# Fitting a minibinder to a Marinobacter HipA domain protein

How can a small helical protein grip a surface that mixes oily side chains with charged and polar ones? Covering nonpolar groups is generally favourable, but polar groups that lose their water need new partners. The target here, a HipA N-terminal subdomain 1 domain-containing protein from Marinobacter, poses this problem along a helix and its nearby loops.

Target sequence: MKALVKMNRIVAGTLRRQGSKVTFEYDKDYLTLGQPALSKSLPLRPEPYESEGLPAYFSGLVSEGWLKRVQSREQRIDSDDDFALLVHNGGDLPGAITIELLDLS

Starting binder, 80 residues: SRPRRLRPLLRHLQALDREQDRARREGGPLVPAIDRFKEQVVAAGSLREIMRLSLEMVNAMGAPNEVLADFKAWLERELA

Co-folded model of the target and the binder:
Amino acid sequence: MKALVKMNRIVAGTLRRQGSKVTFEYDKDYLTLGQPALSKSLPLRPEPYESEGLPAYFSGLVSEGWLKRVQSREQRIDSDDDFALLVHNGGDLPGAITIELLDLS
Amino acid sequence: SRPRRLRPLLRHLQALDREQDRARREGGPLVPAIDRFKEQVVAAGSLREIMRLSLEMVNAMGAPNEVLADFKAWLERELA
């Protein structure tokens, strides 16, 4: 799965999952625009970030409590699948960030 | 896909949750109604029941803007 990450409606980067590996990569234009990093845990750099599961910044954007239960139940997404929950519900997050699912082959 | 098809419902629920947080800070009259709705949604036995509860809530609000009117129309199509 692949998702586009925008900050203040500016493309900031790409979030990808292949198996258990998750990568986040800043957009090259974003790196040159003088925009702030998404988080202190994701400083601006051209190299991808790789992790098992979502990076902490993105994990913190996943819905919790009653809303996570409803998302998991009604979208038929495993409640432990934070990546899928995030990218399917990333259009109405608090703050200025949006996450849009791009690739549903 | 089912996650994509349900996006209007789940987007509305996310927005409602945020509206309640704002209303709690400002003391708005919708907070108890939203709490009741959340309890009903969690207890609901089916997606159709959740959609029916959502339609009842939107009707009580009077659909005061285009976003709510579009959501109401979507609910009516899904429940038809």
């Amino acid at each position: 799965m692949k998702a586009l990450v925008k900050m203040n409606r500016i493309v900031a980067g790409t979030l990808r999952r292949q198996g258990s590996k998750v990568t986040f990569e800043y957009d090259k234009d974003y790196l040159t625009l003088g925009q702030p990093a998404l988080s202190k845990s994701l400083p601006l750099r051209p190299e991808p970030y790789e992790s098992e599961g979502l990076p902490a910044y993105f994990s913190g954007l996943v819905s919790e409590g009653w809303l996570k239960r409803v998302q998991s139940r009604e979208q038929r997404i495993d409640s432990d699948d934070d990546f899928a929950l995030l990218v399917h519900n990333g259009g109405d997050l608090p703050g200025a960030i949006t996450i849009e699912l791009l690739d549903l082959s | 896909s089912r996650p994509r098809r349900l996006r209007p419902l789940l987007r509305h629920l996310q927005a409602l949750d945020r509206e309640q947080d704002r209303a709690r800070r400002e003391g708005g009259p919708l907070v108890p109604a939203i709490d009741r709705f959340k309890e009903q949604v969690v207890a609901a036995g089916s997606l159709r029941e959740i959609m029916r509860l959502s339609l009842e809530m939107v009707n009580a609000m009077g659909a005061p803007n285009e976003v709510l009117a579009d959501f109401k129309a979507w609910l009516e199509r899904e429940l038809a």

All structures and effects on binding described here come from computation, not experiment. Each step makes one edit to the working design, the best variant so far. Residues belong to the binder unless marked as the target's.

## 1. Q14→M

Will Q14→M let the binder engage the target more strongly? Yes, far more strongly, by prediction. On helix 1, glutamine rests against target L67 and hydrogen-bonds to the backbone of target N89. Methionine gives up that bond but packs against target L67, N89 and D92, while R7 gains a salt bridge to target D92. A flexible, nonpolar chain seems to fill this space better. The edit is kept.

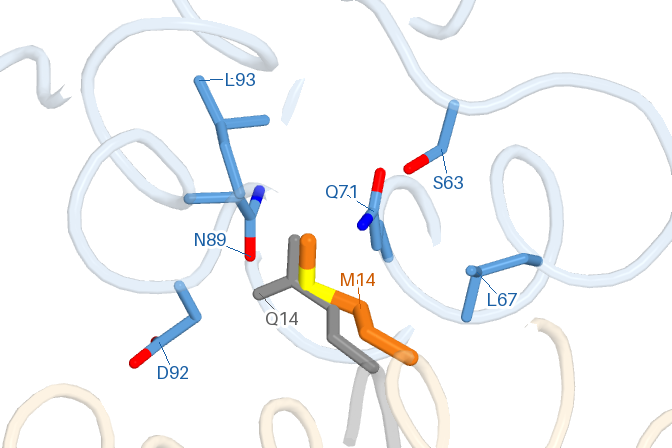
Q14→M near target L67, N89 and D92, with the old side chain gray, the new one orange and target residues blue. In every panel, a dashed line is a polar contact in that particular model; the text goes by what most predictions agree on, which may be fewer bonds.

## 2. V41→A

Which binds more strongly, the V41→A variant or the working design? The variant is predicted to be stronger. Valine, on helix 2, lies against target W66 and V70, whereas alanine hydrogen-bonds through its backbone to target R73. F37 now reaches target W66 and L10 reaches target Q71, suggesting that a smaller side chain lets its neighbours settle closer. The edit carries forward.

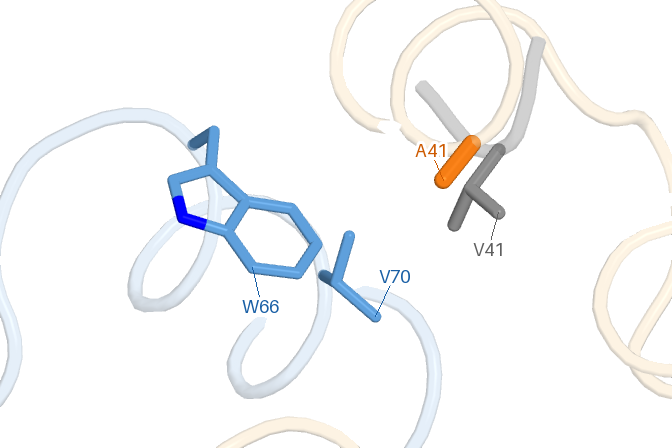
V41→A beside target W66 and V70.

## 3. M14→Q

How does M14→Q affect binding? Very unfavourably: modelled binding suffers greatly. The restored glutamine touches target L67 but lacks methionine's packing against target N89 and D92, and R7 loses its salt bridge. This supports a nonpolar fit at position 14, and methionine stays.

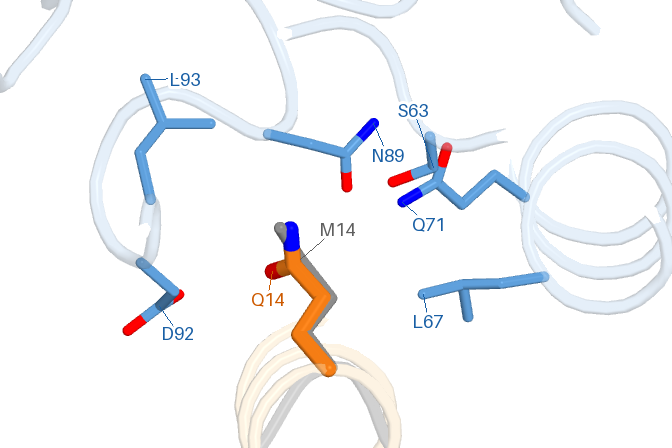
M14→Q among target L67, N89 and D92.

## 4. L10→H

Would L10→H make the binder better? Probably not; it looks far worse in the prediction. Leucine, on helix 1, nestles against target Q71 and Q75. With histidine, the binder cannot be placed reliably, so its contacts are unknown. A rigid, polar ring may fit poorly where leucine meets the glutamines. L10 is retained.

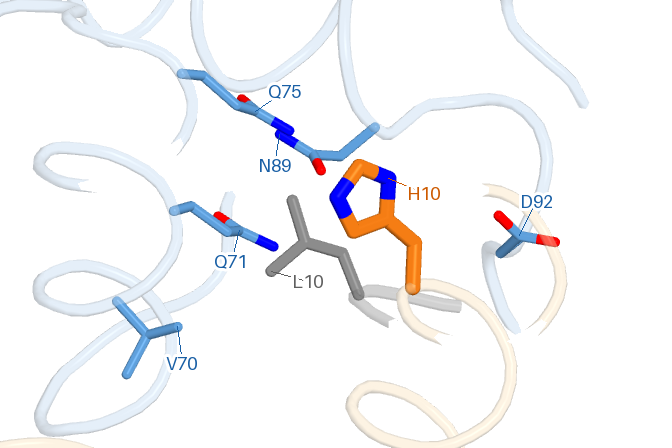
L10→H near target V70, Q71 and Q75.

## 5. L6→H

Can the L6→H variant out-bind the working design? No, it is predicted to fall far short. One helical turn from L10, this leucine leans on target E74 and Q75. Histidine again leaves no trustworthy binding arrangement. Even polar side chains have hydrocarbon stems, which leucine may cover better. The edit is dropped.

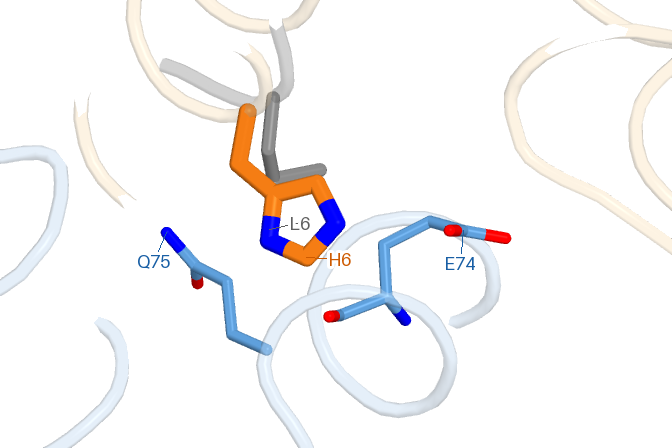
L6→H beside target E74 and Q75.

## 6. R11→L

Would R11→L count as affinity-maturing? No, it sharply erodes predicted affinity. Arginine, on helix 1, lies against target D92; leucine meets target G91 instead. The salt bridge to target D92 from R7 disappears, although R18 forms one. A long, positive side chain probably suits this acidic spot, and R11 stays.

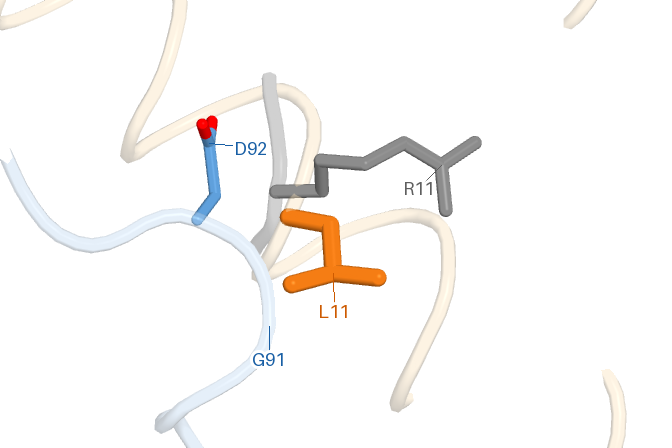
R11→L beside target G91 and D92.

## 7. L13→F

Will L13→F strengthen the binder's hold? No, the computed hold is far weaker. Leucine, on helix 1, contacts target W66. Phenylalanine also reaches target L67 and V70, but I50 parts from target E74. The larger ring may prop the surfaces apart, so extra local contact need not mean a better fit. L13 remains.

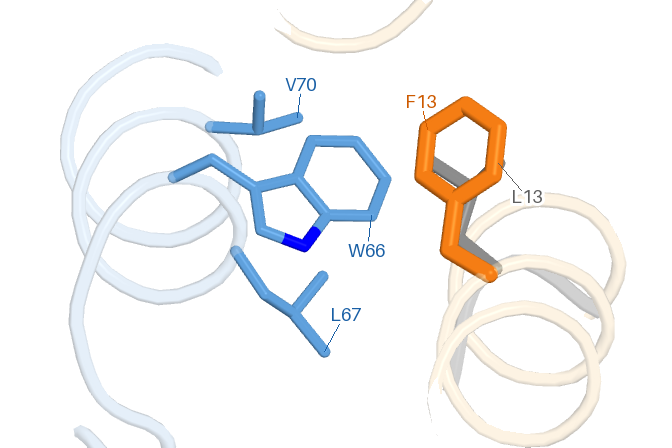
L13→F against target W66, L67 and V70.

## 8. K38→Q

Which holds the target more tightly, the K38→Q variant or the working design? The variant does, by prediction. Both side chains extend from helix 2 to target W66. Elsewhere, L47 gains contact with target E74, while L6 and L10 shed some packing and R7 loses its salt bridge, which therefore appears dispensable. These mixed changes do not clearly explain the gain. Q38 joins the working design.

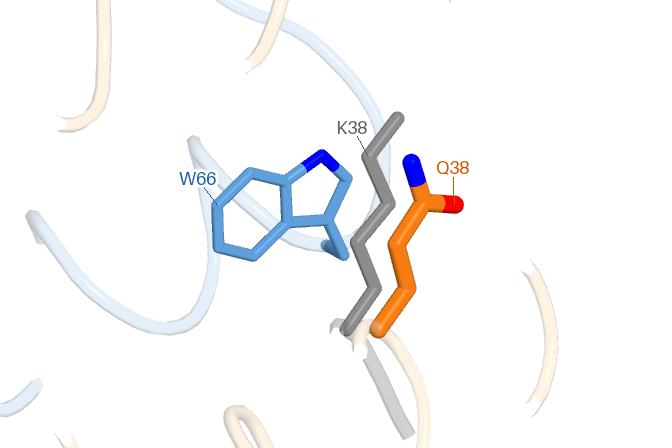
K38→Q beside target W66.

## 9. A44→W

What does A44→W do to binding? It is predicted to do severe harm. This loop alanine hydrogen-bonds through its backbone to target R73. Tryptophan finds no lasting contact, the binder shifts, and L47 leaves target E74. The loop probably cannot carry such bulk while staying in place. The edit is discarded.

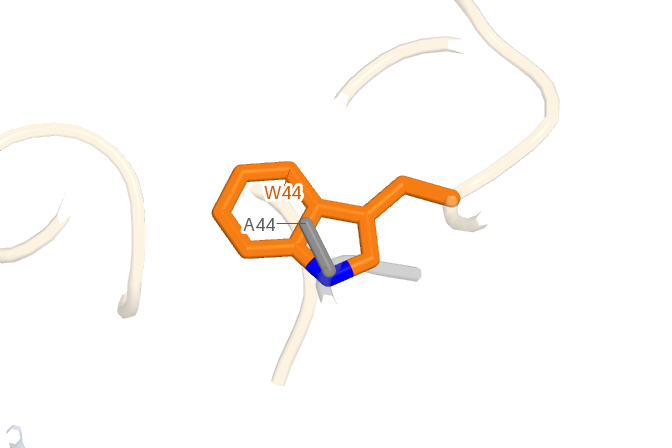
A44→W, with the old binder laid onto the new pose and no target residue near enough to draw.

## 10. R2→V

Would R2→V improve the binder? Probably not; modelled binding looks unchanged. At the start of helix 1, arginine forms a salt bridge with target E74 but sits near the like charge of target R76. Valine makes no consistent contact, so losing attraction and repulsion together may cancel out. R2 stays.

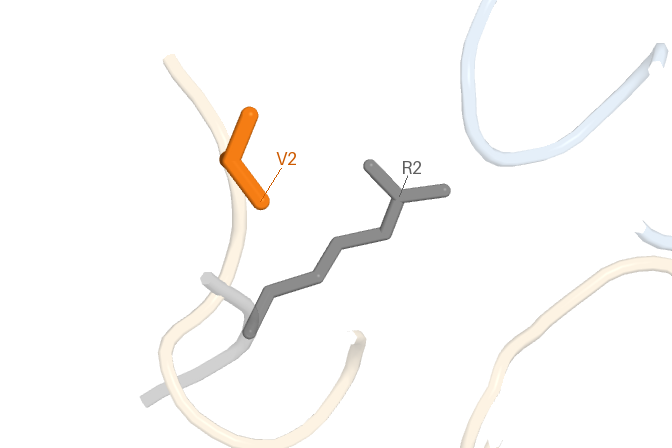
R2→V, with the old binder overlaid on the new pose and no target residue near enough to draw.

## 11. L13→P

Can the L13→P variant bind more tightly than the working design? No, its predicted binding is far poorer. Proline keeps leucine's contact with target W66 and adds target V70, but the binder moves, and the backbones of A41 and V42 lose their hydrogen bonds to target R73. Proline lacks a backbone NH and probably distorts helix 1. Leucine is kept.

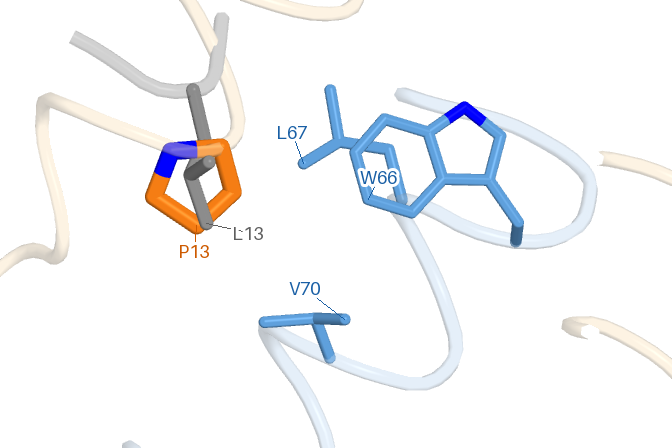
L13→P near target W66, L67 and V70.

## 12. L47→K

Does L47→K mature affinity? No, computed affinity stays about flat. On helix 3, leucine's packing against target E74 gives way to a salt bridge with the same residue. The attraction may only repay the cost of stripping water from the charges. The edit is not adopted.

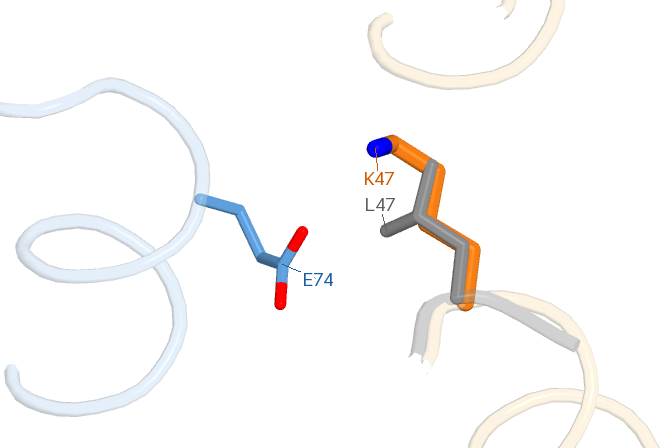
L47→K beside target E74.

## 13. Q20→F

Will Q20→F let the binder grip more strongly? No, about as strongly, by prediction. Glutamine, on helix 1, only grazes target W66, while phenylalanine packs against it. Other binder residues already surround that tryptophan, perhaps leaving little to gain. Q20 remains.

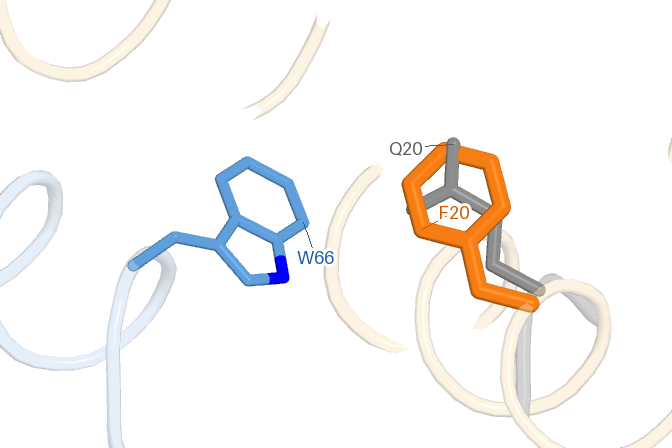
Q20→F beside target W66.

## 14. R2→M

Which binds better, the R2→M variant or the working design? Neither; their predicted binding looks equivalent. Methionine rests against target Q75, replacing arginine's attraction to target E74 and its closeness to target R76. As with valine, the charge seems to matter little overall. The working design is unchanged.

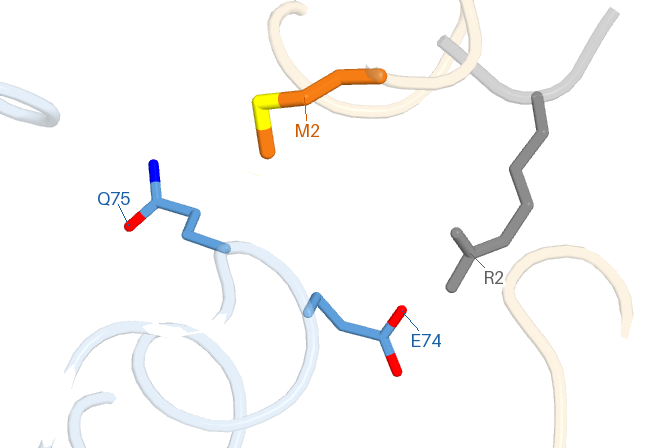
R2→M near target E74 and Q75, with the old binder laid onto the new pose.

## 15. L47→F

What effect does L47→F have on binding? A neutral one, as modelled. Phenylalanine merely brushes target E74, where leucine packs, and A44 loses its backbone hydrogen bond to target R73. Together with the lysine variant, this suggests a tolerant position. L47 stays.

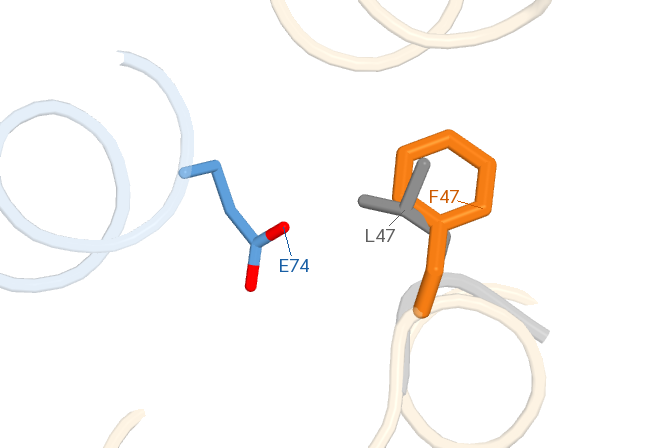
L47→F beside target E74.

## 16. Q38→M

Would Q38→M make a better binder? Probably not; it is predicted to be worse. Both residues touch target W66, but L47 loses contact with target E74. Since glutamine outranks both lysine and methionine, an uncharged polar tip may suit this position, though the local contacts do not show why. Q38 is retained.

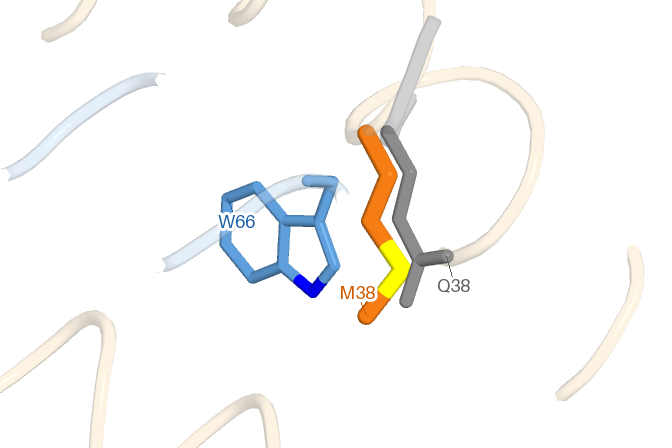
Q38→M beside target W66.

## What this target wants from a binder

The best design in the series combines Q14→M, V41→A and K38→Q, and is predicted to bind far better than the start.

Final sequence: SRPRRLRPLLRHLMALDREQDRARREGGPLVPAIDRFQEQAVAAGSLREIMRLSLEMVNAMGAPNEVLADFKAWLERELA

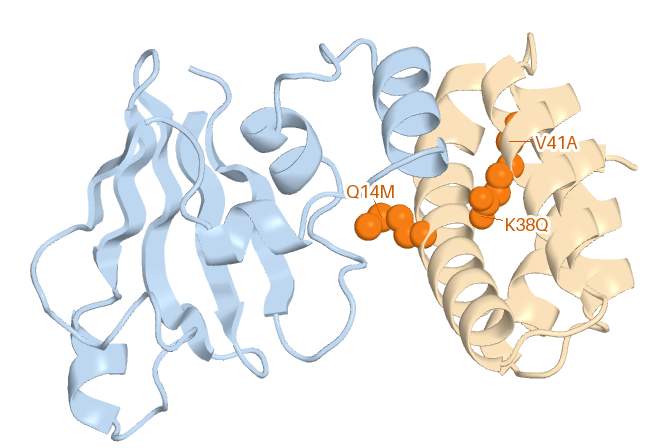
The final complex, with the target pale blue, the binder pale orange and the side chains from Q14→M, V41→A and K38→Q as orange spheres.

On helix 1, the predictions favour aliphatic side chains: leucines at 6 and 10 against target E74 and Q75, leucine at 13 against target W66, and methionine at 14 against target L67, N89 and D92. They also favour arginine at 11, beside target D92. D17 and R18 add hydrogen bonds to target W66 and D92, respectively, though no edit tests them.

On helix 2 and the following loop, the predictions favour neutral, polar glutamine at 38 and small residues at 41 and 44, where the backbone meets target R73. Positions 2, 20 and 47 tolerate the replacements tried, without benefit.

The changes expected to weaken binding most are histidine at 6 or 10, leucine at 11, phenylalanine or proline at 13, glutamine at 14, and tryptophan at 44.